Client: The target is a DUF1799 domain-containing protein from Rhodanobacteraceae: MPALRAYDTCETQWRVGAGGAVGLDYTACIATLTLYLPRWNKELPTADLTVPELLDDLRTIEQAMLTGMAEKAEKERQQRESEGHE

The starting antibody Fv is: VH: QVQLVQSGAEVKKPGASVKVSCKASGYTSTGDFSNWVRQAPGQGLEWMGWIFPARGMTNYAQKVQGRVTMTADTSTSTAYMDLRSLRSDDTAVYYCARAEFLFGYRPTTVMRVWGQGTTVTVSS VL: DIVMTQTPLSLSVTPGQPASISCKSSQSLLNDNGVTRLYWYLQKPGQPPQLLIYEVSNRASGVPDRFSGSGSGTDFTLKISRVEAEDVGIYYCMQRLFLLYTFGQGTKVEIK

Backbone model:
Amino acid sequence: MPALRAYDTCETQWRVGAGGAVGLDYTACIATLTLYLPRWNKELPTADLTVPELLDDLRTIEQAMLTGMAEKAEKERQQRESEGHE
Amino acid sequence: QVQLVQSGAEVKKPGASVKVSCKASGYTSTGDFSNWVRQAPGQGLEWMGWIFPARGMTNYAQKVQGRVTMTADTSTSTAYMDLRSLRSDDTAVYYCARAEFLFGYRPTTVMRVWGQGTTVTVSS
Amino acid sequence: DIVMTQTPLSLSVTPGQPASISCKSSQSLLNDNGVTRLYWYLQKPGQPPQLLIYEVSNRASGVPDRFSGSGSGTDFTLKISRVEAEDVGIYYCMQRLFLLYTFGQGTKVEIK
């Protein structure tokens, strides 16, 4: 699936802040996808890939991962509070 | 510390279906891939697919495509694998595995936390 | 699909001696951004698999430094510098290029 290839290629481009992952660096992701798309279209003879379509897919994966990371962070905060530390 | 606890052993006849559950305990996340990996007796590991629960995204191995459905119930932190039209060569231990996101040297997703396994026996 | 081939399939080692396991992939595991998606797992008797090495050579937390991974492209090696009794089990290489996973056949390591 082209979307998974795009994510695998862009996985190193997560921005990480003090509170964890913030999101993908879309400037870096666009540059990477633009650079490799001609090769991918050659290697995947049934593919008709465009950068906007791959970015839409990447956004879907990004949002799902950020949602899950936020849920994990909230549960960890609640666990610390229930343990009653100073 | 996340632990994955799977449902108990199952004995099925050819043509039936089986649904294996995998419940996460401790801190859990819907933003991690929930993988299913099986191991036939005396054989190696075989990846069956994953589900990404936050969006219900799935990806299945070619060998089981069309016979498998992976789902998740985020309110109970439980993932499910439903395998239909069972054959004798589906006899295996079925593992769930959480592919967690590591932030170390560079961000990466890796299968790190595994359930205890569920034995499914398919025999006439 | 990417095929992962391990050699040997079985290995019997005197305690304290080195062991080496080869893993070959049917295509390069280097992704388009220069990351090689090769991993090693150990399945001890009666246990689920546990991660040893990620991205060719990085030891997972808690893995002793007698385990080392190397390789590139299609050829990879796991080395155990001195095999101990607790190292008995089945070793698997695994690739996850494009989030599609494939395991090798496994290499059973036993103590002589």
């Amino acid at each position: 699936m082209p979307a998974l290839r795009a994510y695998d290629t862009c996985e190193t481009q997560w921005r990480v802040g003090a509170g964890g992952a913030v999101g993908l660096d879309y400037t870096a992701c666009i540059a990477t996808l633009t650079l490799y798309l001609p090769r991918w279209n050659k290697e995947l003879p049934t593919a008709d890939l465009t950068v906007p379509e791959l970015l839409d897919d990447l956004r879907t994966i990004e949002q799902a991962m950020l949602t899950g990371m936020a849920e994990k962070a909230e549960k960890e905060r609640q666990q610390r509070e229930s343990e009653g530390h100073e | 510390q996340v632990q994955l606890v799977q449902s108990g052993a199952e004995v099925k006849k050819p043509g039936a279906s089986v649904k294996v559950s995998c419940k996460a305990s401790g801190y859990t996340s819907t933003g991690d891939f929930s993988n299913w990996v099986r191991q036939a007796p005396g054989q190696g590991l075989e990846w069956m697919g994953w589900i990404f629960p936050a969006r219900g995204m799935t990806n299945y191995a070619q060998k089981v495509q069309g016979r498998v459905t992976m789902t998740a119930d985020t309110s109970t932190s439980t993932a499910y694998m439903d395998l239909r039209s069972l054959r004798s060569d589906d006899t295996a231990v079925y593992y769930c595995a959480r592919a967690e996101f590591l932030f170390g040297y560079r961000p990466t997703t890796v299968m790190r936390v595994w359930g205890q396994g569920t034995t499914v026996t398919v025999s006439s | 699909d990417i095929v992962m081939t391990q050699t040997p399939l079985s290995l019997s080692v005197t305690p304290g001696q080195p062991a080496s396991i080869s893993c070959k992939s049917s295509q390069s595991l280097l992704n388009d951004n220069g990351v090689t998606r090769l991993y090693w797992y150990l399945q001890k008797p009666g246990q689920p698999p546990q991660l040893l090495i990620y991205e060719v050579s990085n030891r997972a937390s808690g893995v002793p430094d007698r385990f080392s991974g190397s390789g590139s492209g299609t050829d990879f090696t796991l080395k155990i510098s001195r095999v101990e009794a607790e190292d008995v089990g089945i070793y698997y290489c695994m690739q996850r290029l494009f989030l599609l996973y494939t395991f090798g056949q496994g290499t059973k390591v036993e103590i002589k």

Consultant: Every structure and effect on binding described here is calculated, not measured.

Client: Numbering sequentially along each chain, what does light-chain N31V do?

Consultant: It is predicted to be tolerated, without gain, so the starting design stays. Asn31 hydrogen-bonds to target Asp8, whereas valine only rests against it, suggesting those bonds are dispensable.

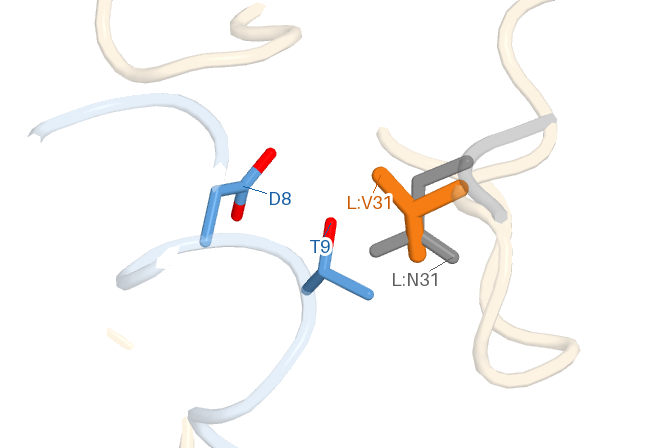
Light-chain N31V beside target Asp8 and Thr9, with the old side chain gray, the new orange and the target blue. These views use one predicted model apiece and draw its polar contacts as dashes; some don't hold up in repeat predictions, and the text doesn't count them.

Client: And heavy-chain Y27S?

Consultant: It ranks about level and is set aside. This CDR-H1 position trades target Lys75 for Lys72 and Glu76, while heavy-chain Thr28 picks up a hydrogen bond to Lys75, perhaps compensating.

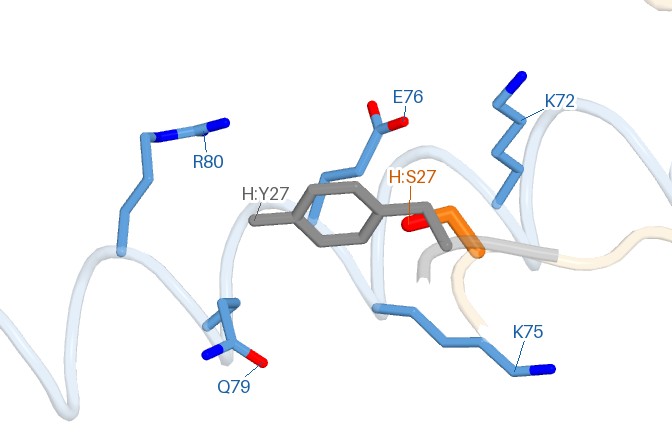
Heavy-chain Y27S near target Lys72, Lys75 and Glu76.

Client: What about heavy-chain M57H?

Consultant: The calculation disfavors it. Methionine in CDR-H2 grazes target Ile61; histidine finds no lasting partner, and its neighbors lose target Leu4 and Ala64. A flexible, nonpolar side chain may suit this hydrophobic patch better.

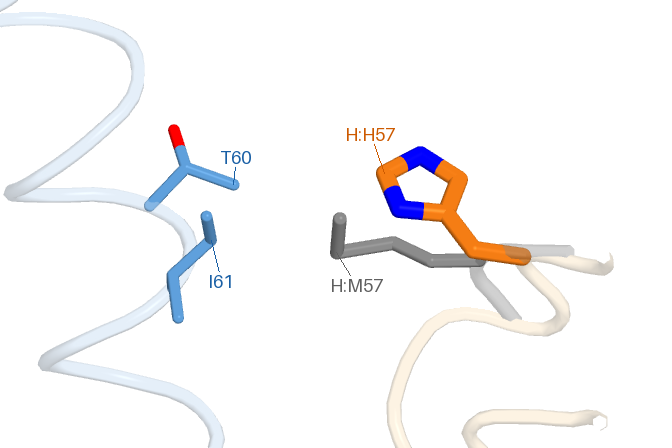
Heavy-chain M57H near target Thr60 and Ile61.

Client: Light-chain F98I/L99I?

Consultant: The ranking holds steady, and neither is kept. In CDR-L3, position 98 retains target Arg5 and exchanges Asp8 for Leu4, while position 99 settles against target Tyr7.

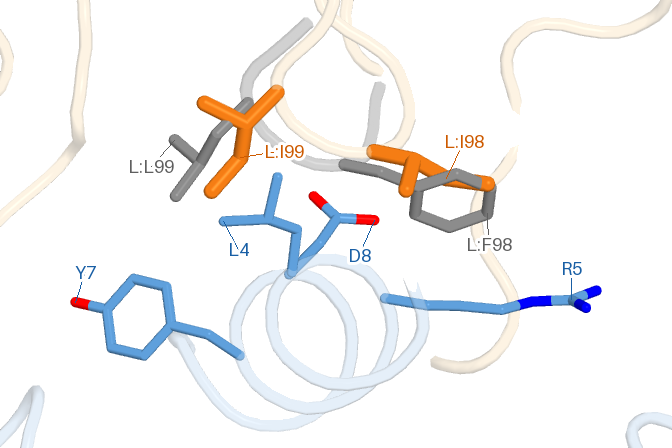
Light-chain F98I/L99I with target Leu4, Arg5, Tyr7 and Asp8.

Client: Heavy-chain P107I/light-chain N33L?

Consultant: This variant is a better predicted binder and becomes the current lead. Pro107 in CDR-H3 contacts target Trp14; isoleucine also reaches Glu11 and Val16. Leu33 in CDR-L1 gives up hydrogen bonds to target Thr9 and Thr12 and lies against Thr9 and Thr32. Broader nonpolar contact may help, but this pair alone cannot show which mutation matters.

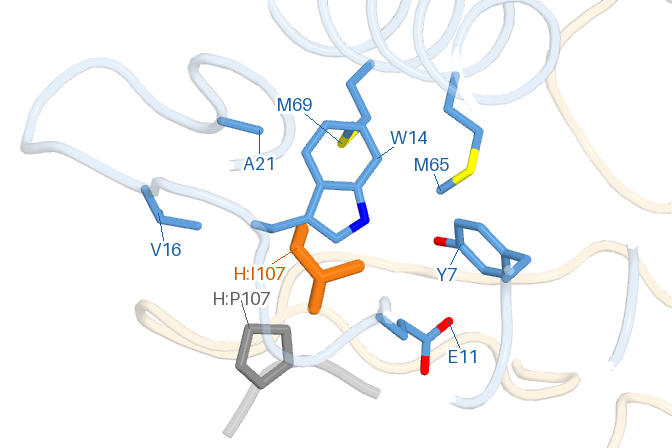
Heavy-chain P107I with target Glu11, Trp14 and Val16.

Client: How does heavy-chain W50I fare?

Consultant: It is favored by the calculation and joins the current lead. Tryptophan in CDR-H2 sits against target Leu4, which isoleucine hardly reaches. However, heavy-chain Phe33 now meets target Leu4 and Tyr7, and heavy-chain Met57 meets target Ala3. Removing the bulky ring plausibly lets these neighbors close in.

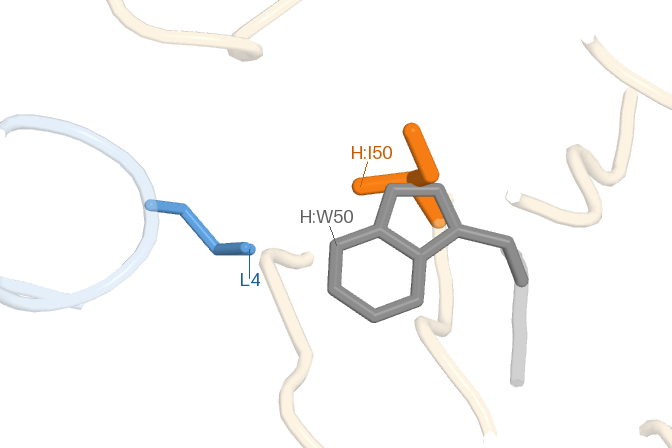
Heavy-chain W50I beside target Leu4.

Client: And the reversal, light-chain L33N?

Consultant: It ranks about the same, so leucine stays. Asparagine regains its hydrogen bonds to target Thr9 and Thr12 without benefit, which points to heavy-chain P107I as the likely source of the pair's earlier gain.

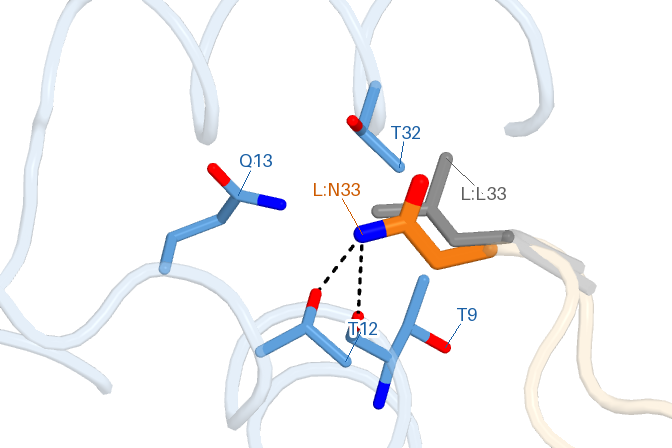
Light-chain L33N with target Thr9, Thr12, Gln13 and Thr32.

Client: Heavy-chain R55W/light-chain D32E?

Consultant: That is predicted to be damaging. Arg55 in CDR-H2 forms salt bridges with target Asp56 and Asp57; tryptophan adds packing and a hydrogen bond but cannot pair charges. Light-chain Glu32 keeps aspartate's salt bridge to target Arg39 but loses the one to Arg5. Either loss could contribute.

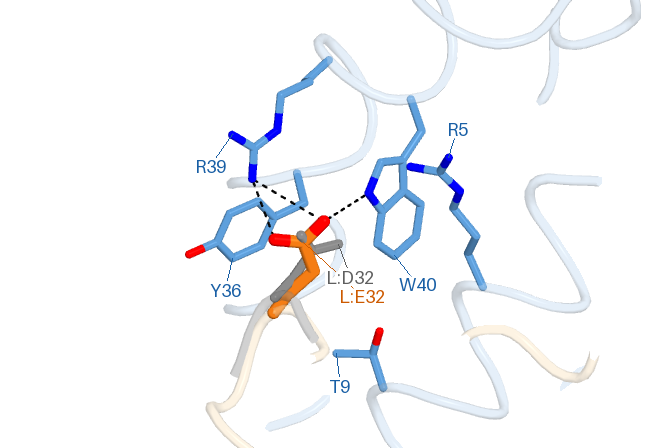
Light-chain D32E among target Arg5, Tyr36, Arg39 and Trp40.

Client: What about light-chain D32N?

Consultant: It is predicted to be tolerated, though not adopted. Asparagine stays against target Tyr36 but forfeits the salt bridges to Arg5 and Arg39. They seem dispensable, casting suspicion, without proof, on heavy-chain R55W in the previous variant.

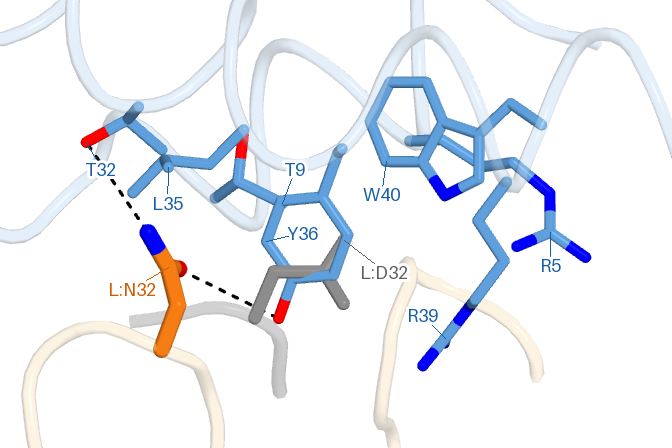
Light-chain D32N among target Arg5, Tyr36, Arg39 and Trp40.

Client: Light-chain L99W?

Consultant: It ranks worse. Leucine touches target Leu4, and tryptophan extends to Tyr7, Asp8 and Glu11. Meanwhile heavy-chain Phe33 loses target Leu4, and heavy-chain Phe52 loses target Ile61 and Ala64. The large ring apparently disturbs packing elsewhere.

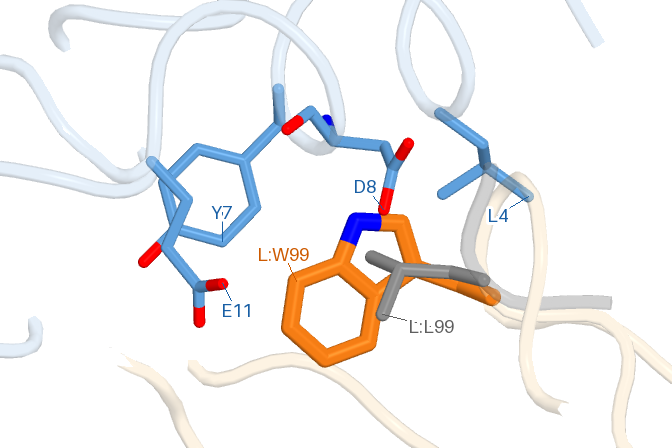
Light-chain L99W with target Leu4, Tyr7, Asp8 and Glu11.

Client: Heavy-chain T28S?

Consultant: The calculation is indifferent, and threonine remains. Both side chains merely brush target Glu71, so the methyl group probably contributes little.

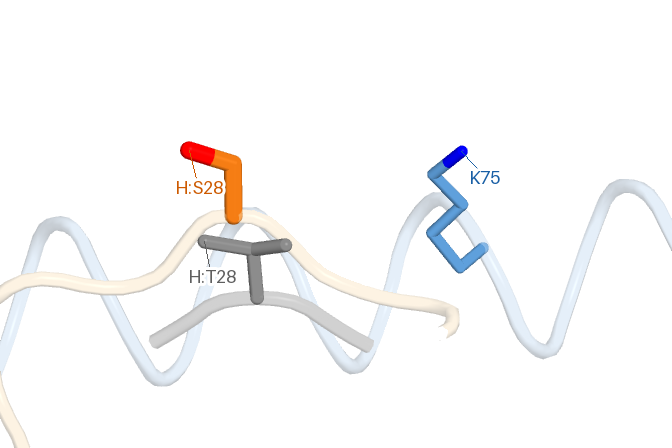
Heavy-chain T28S near target Lys75.

Client: And heavy-chain T108D/T109F?

Consultant: This is a far poorer predicted binder. Both CDR-H3 threonines hydrogen-bond to target Glu11, and those bonds vanish, although Phe109 lies against target Tyr7, Glu11 and Met65. The glutamate loses polar partners and gains a negative neighbor, a likely penalty, though neither mutation's share is known.

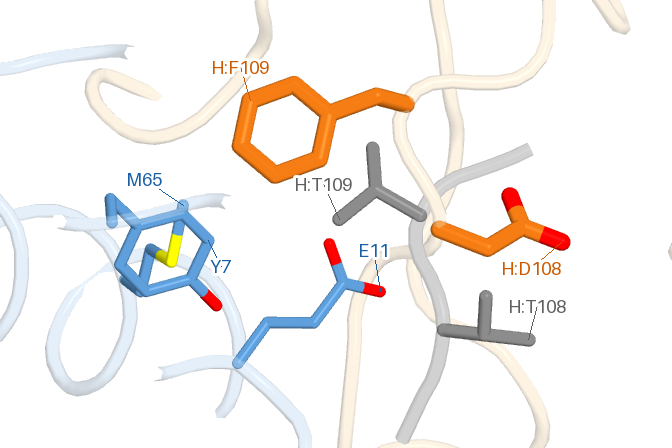
Heavy-chain T108D/T109F with target Tyr7, Glu11 and Met65.

Client: Heavy-chain G26S/S29V?

Consultant: It ranks alongside the current lead, which stands. In CDR-H1, Ser26 gains a backbone hydrogen bond with target Lys75, while position 29 loses a faint contact with target Gly68.

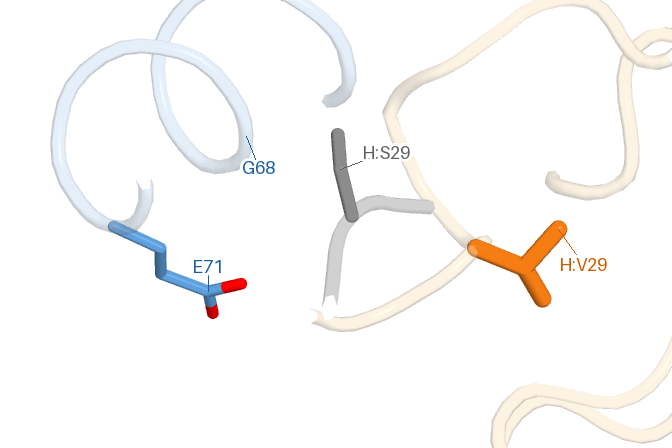
Heavy-chain S29V near target Gly68 and Glu71.

Client: Heavy-chain R106K/light-chain N31V?

Consultant: The pair is predicted to be advantageous, and both enter the current lead. Neither arginine nor lysine at CDR-H3 position 106 holds a stable target contact here. Light-chain Val31 exchanges hydrogen bonds to target Asp8 for packing against Thr9 and a backbone hydrogen bond with Tyr36. Heavy-chain Tyr105 gains target Val16 and Gly17, while light-chain Asp32 releases target Arg5 and Tyr36. N31V alone is neutral in the starting design, and these contacts do not clearly explain the gain.

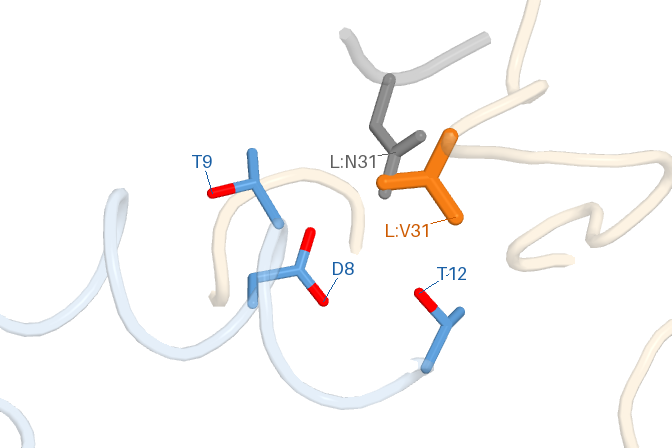
Light-chain N31V with target Asp8, Thr9 and Thr12.

Client: What does light-chain F98Y do?

Consultant: It leaves the ranking essentially unchanged and is not kept. Tyrosine preserves the contact with target Arg5 and the backbone hydrogen bond with Asp8, but loses Thr9. Its hydroxyl finds no evident partner.

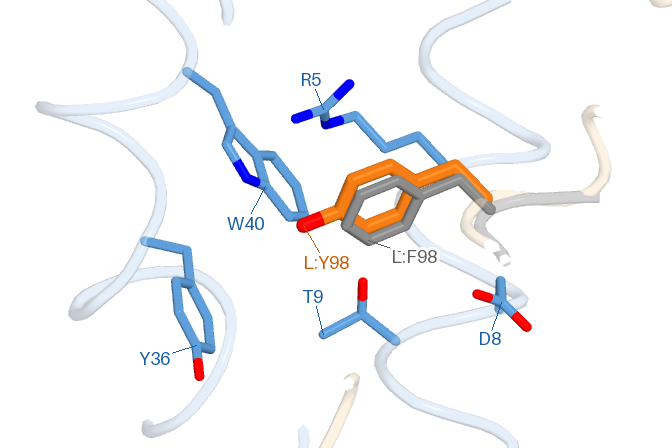
Light-chain F98Y with target Arg5, Asp8 and Thr9.

Client: Heavy-chain Y27I/light-chain F98Y?

Consultant: This is predicted to be tolerated, without displacing the current lead. Ile27 adds target Lys72 and Glu76 to the existing Lys75 contact, and Tyr98 behaves as before. Extra contact with these flexible, charged side chains seems worth little.

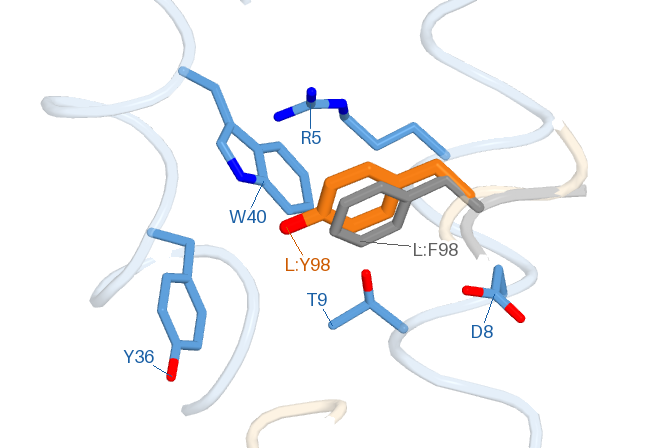
Light-chain F98Y, from the variant with heavy-chain Y27I, near target Arg5 and Asp8.

Client: Heavy-chain V110I/light-chain F98Y?

Consultant: It ranks about equal, so neither is retained. CDR-H3 position 110 has no persistent target contact with either residue, and Tyr98 again holds target Arg5 and Asp8.

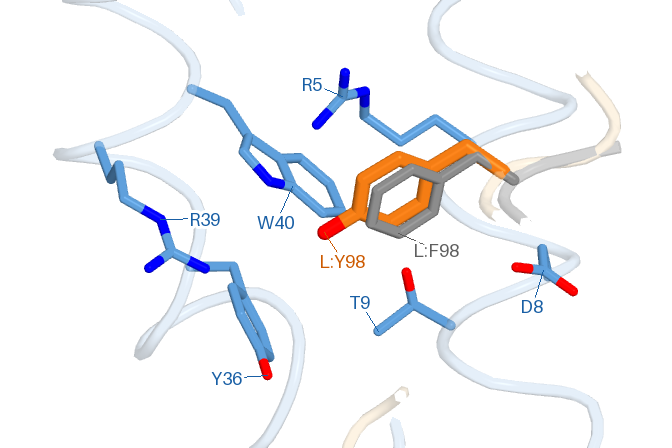
Light-chain F98Y, from the variant with heavy-chain V110I, near target Arg5, Asp8 and Arg39.

Client: Heavy-chain L102E/light-chain F98Y?

Consultant: The calculation shows no preference, and the current lead stays. Leu102 in CDR-H3 skims target Val16 and glutamate skims Ala21, probably too loosely for the charge to matter. Tyr98 repeats its contacts.

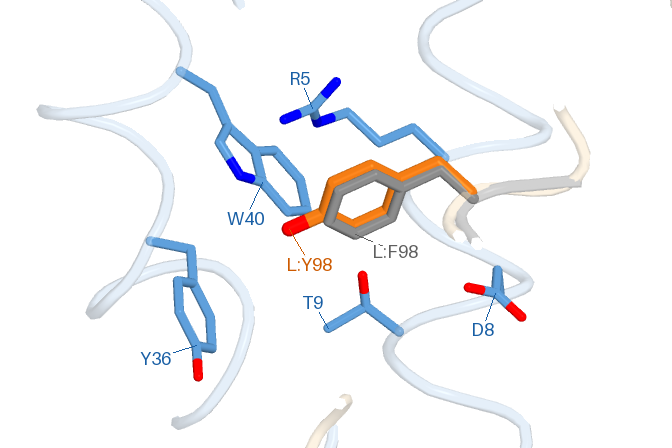
Light-chain F98Y, from the variant with heavy-chain L102E, near target Arg5 and Asp8.

Client: Which design is best overall?

Consultant: The one carrying heavy-chain W50I/R106K/P107I and light-chain N31V/N33L. It ranks far better than the start, and its interface is predicted with confidence: VH: QVQLVQSGAEVKKPGASVKVSCKASGYTSTGDFSNWVRQAPGQGLEWMGIIFPARGMTNYAQKVQGRVTMTADTSTSTAYMDLRSLRSDDTAVYYCARAEFLFGYKITTVMRVWGQGTTVTVSS VL: DIVMTQTPLSLSVTPGQPASISCKSSQSLLVDLGVTRLYWYLQKPGQPPQLLIYEVSNRASGVPDRFSGSGSGTDFTLKISRVEAEDVGIYYCMQRLFLLYTFGQGTKVEIK

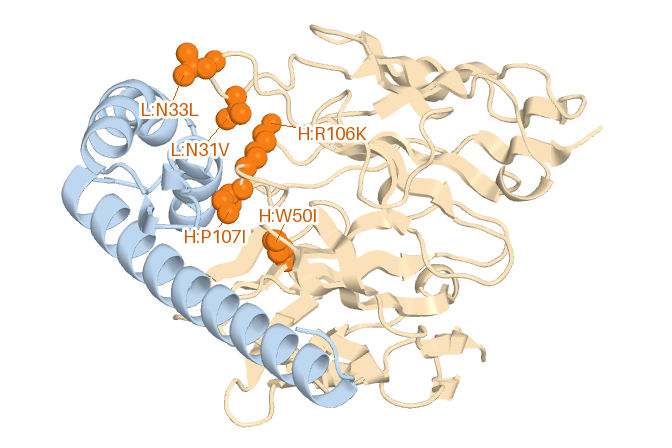
The final complex, with the target pale blue, the binder pale orange and the mutated side chains as orange spheres.

Client: So what does this target want from a binder?

Consultant: The predictions favor polar partners for its acidic residues. Heavy-chain Thr109 hydrogen-bonds to target Glu11, light-chain Arg37 and Arg96 pair with target Asp8 and Glu11, and heavy-chain Arg55 pairs with target Asp56 and Asp57. No variant changes those light-chain arginines, so their importance is inferred from contacts.

They also favor well-fitted hydrophobic side chains: heavy-chain Ile107 against target Trp14 and Val16, and heavy-chain Phe33, Phe52 and Met57 across the target helices bearing Leu4, Tyr7, Ile61 and Met65. Medium-sized aliphatic residues suit heavy-chain 50 and light-chain 99, while the changes at heavy-chain 26 to 29 and light-chain 98 make little difference.

The predictions argue against tryptophan at heavy-chain 50 or light-chain 99, histidine at heavy-chain 57, and combinations that strip the target's carboxylates of their partners, above all around Glu11.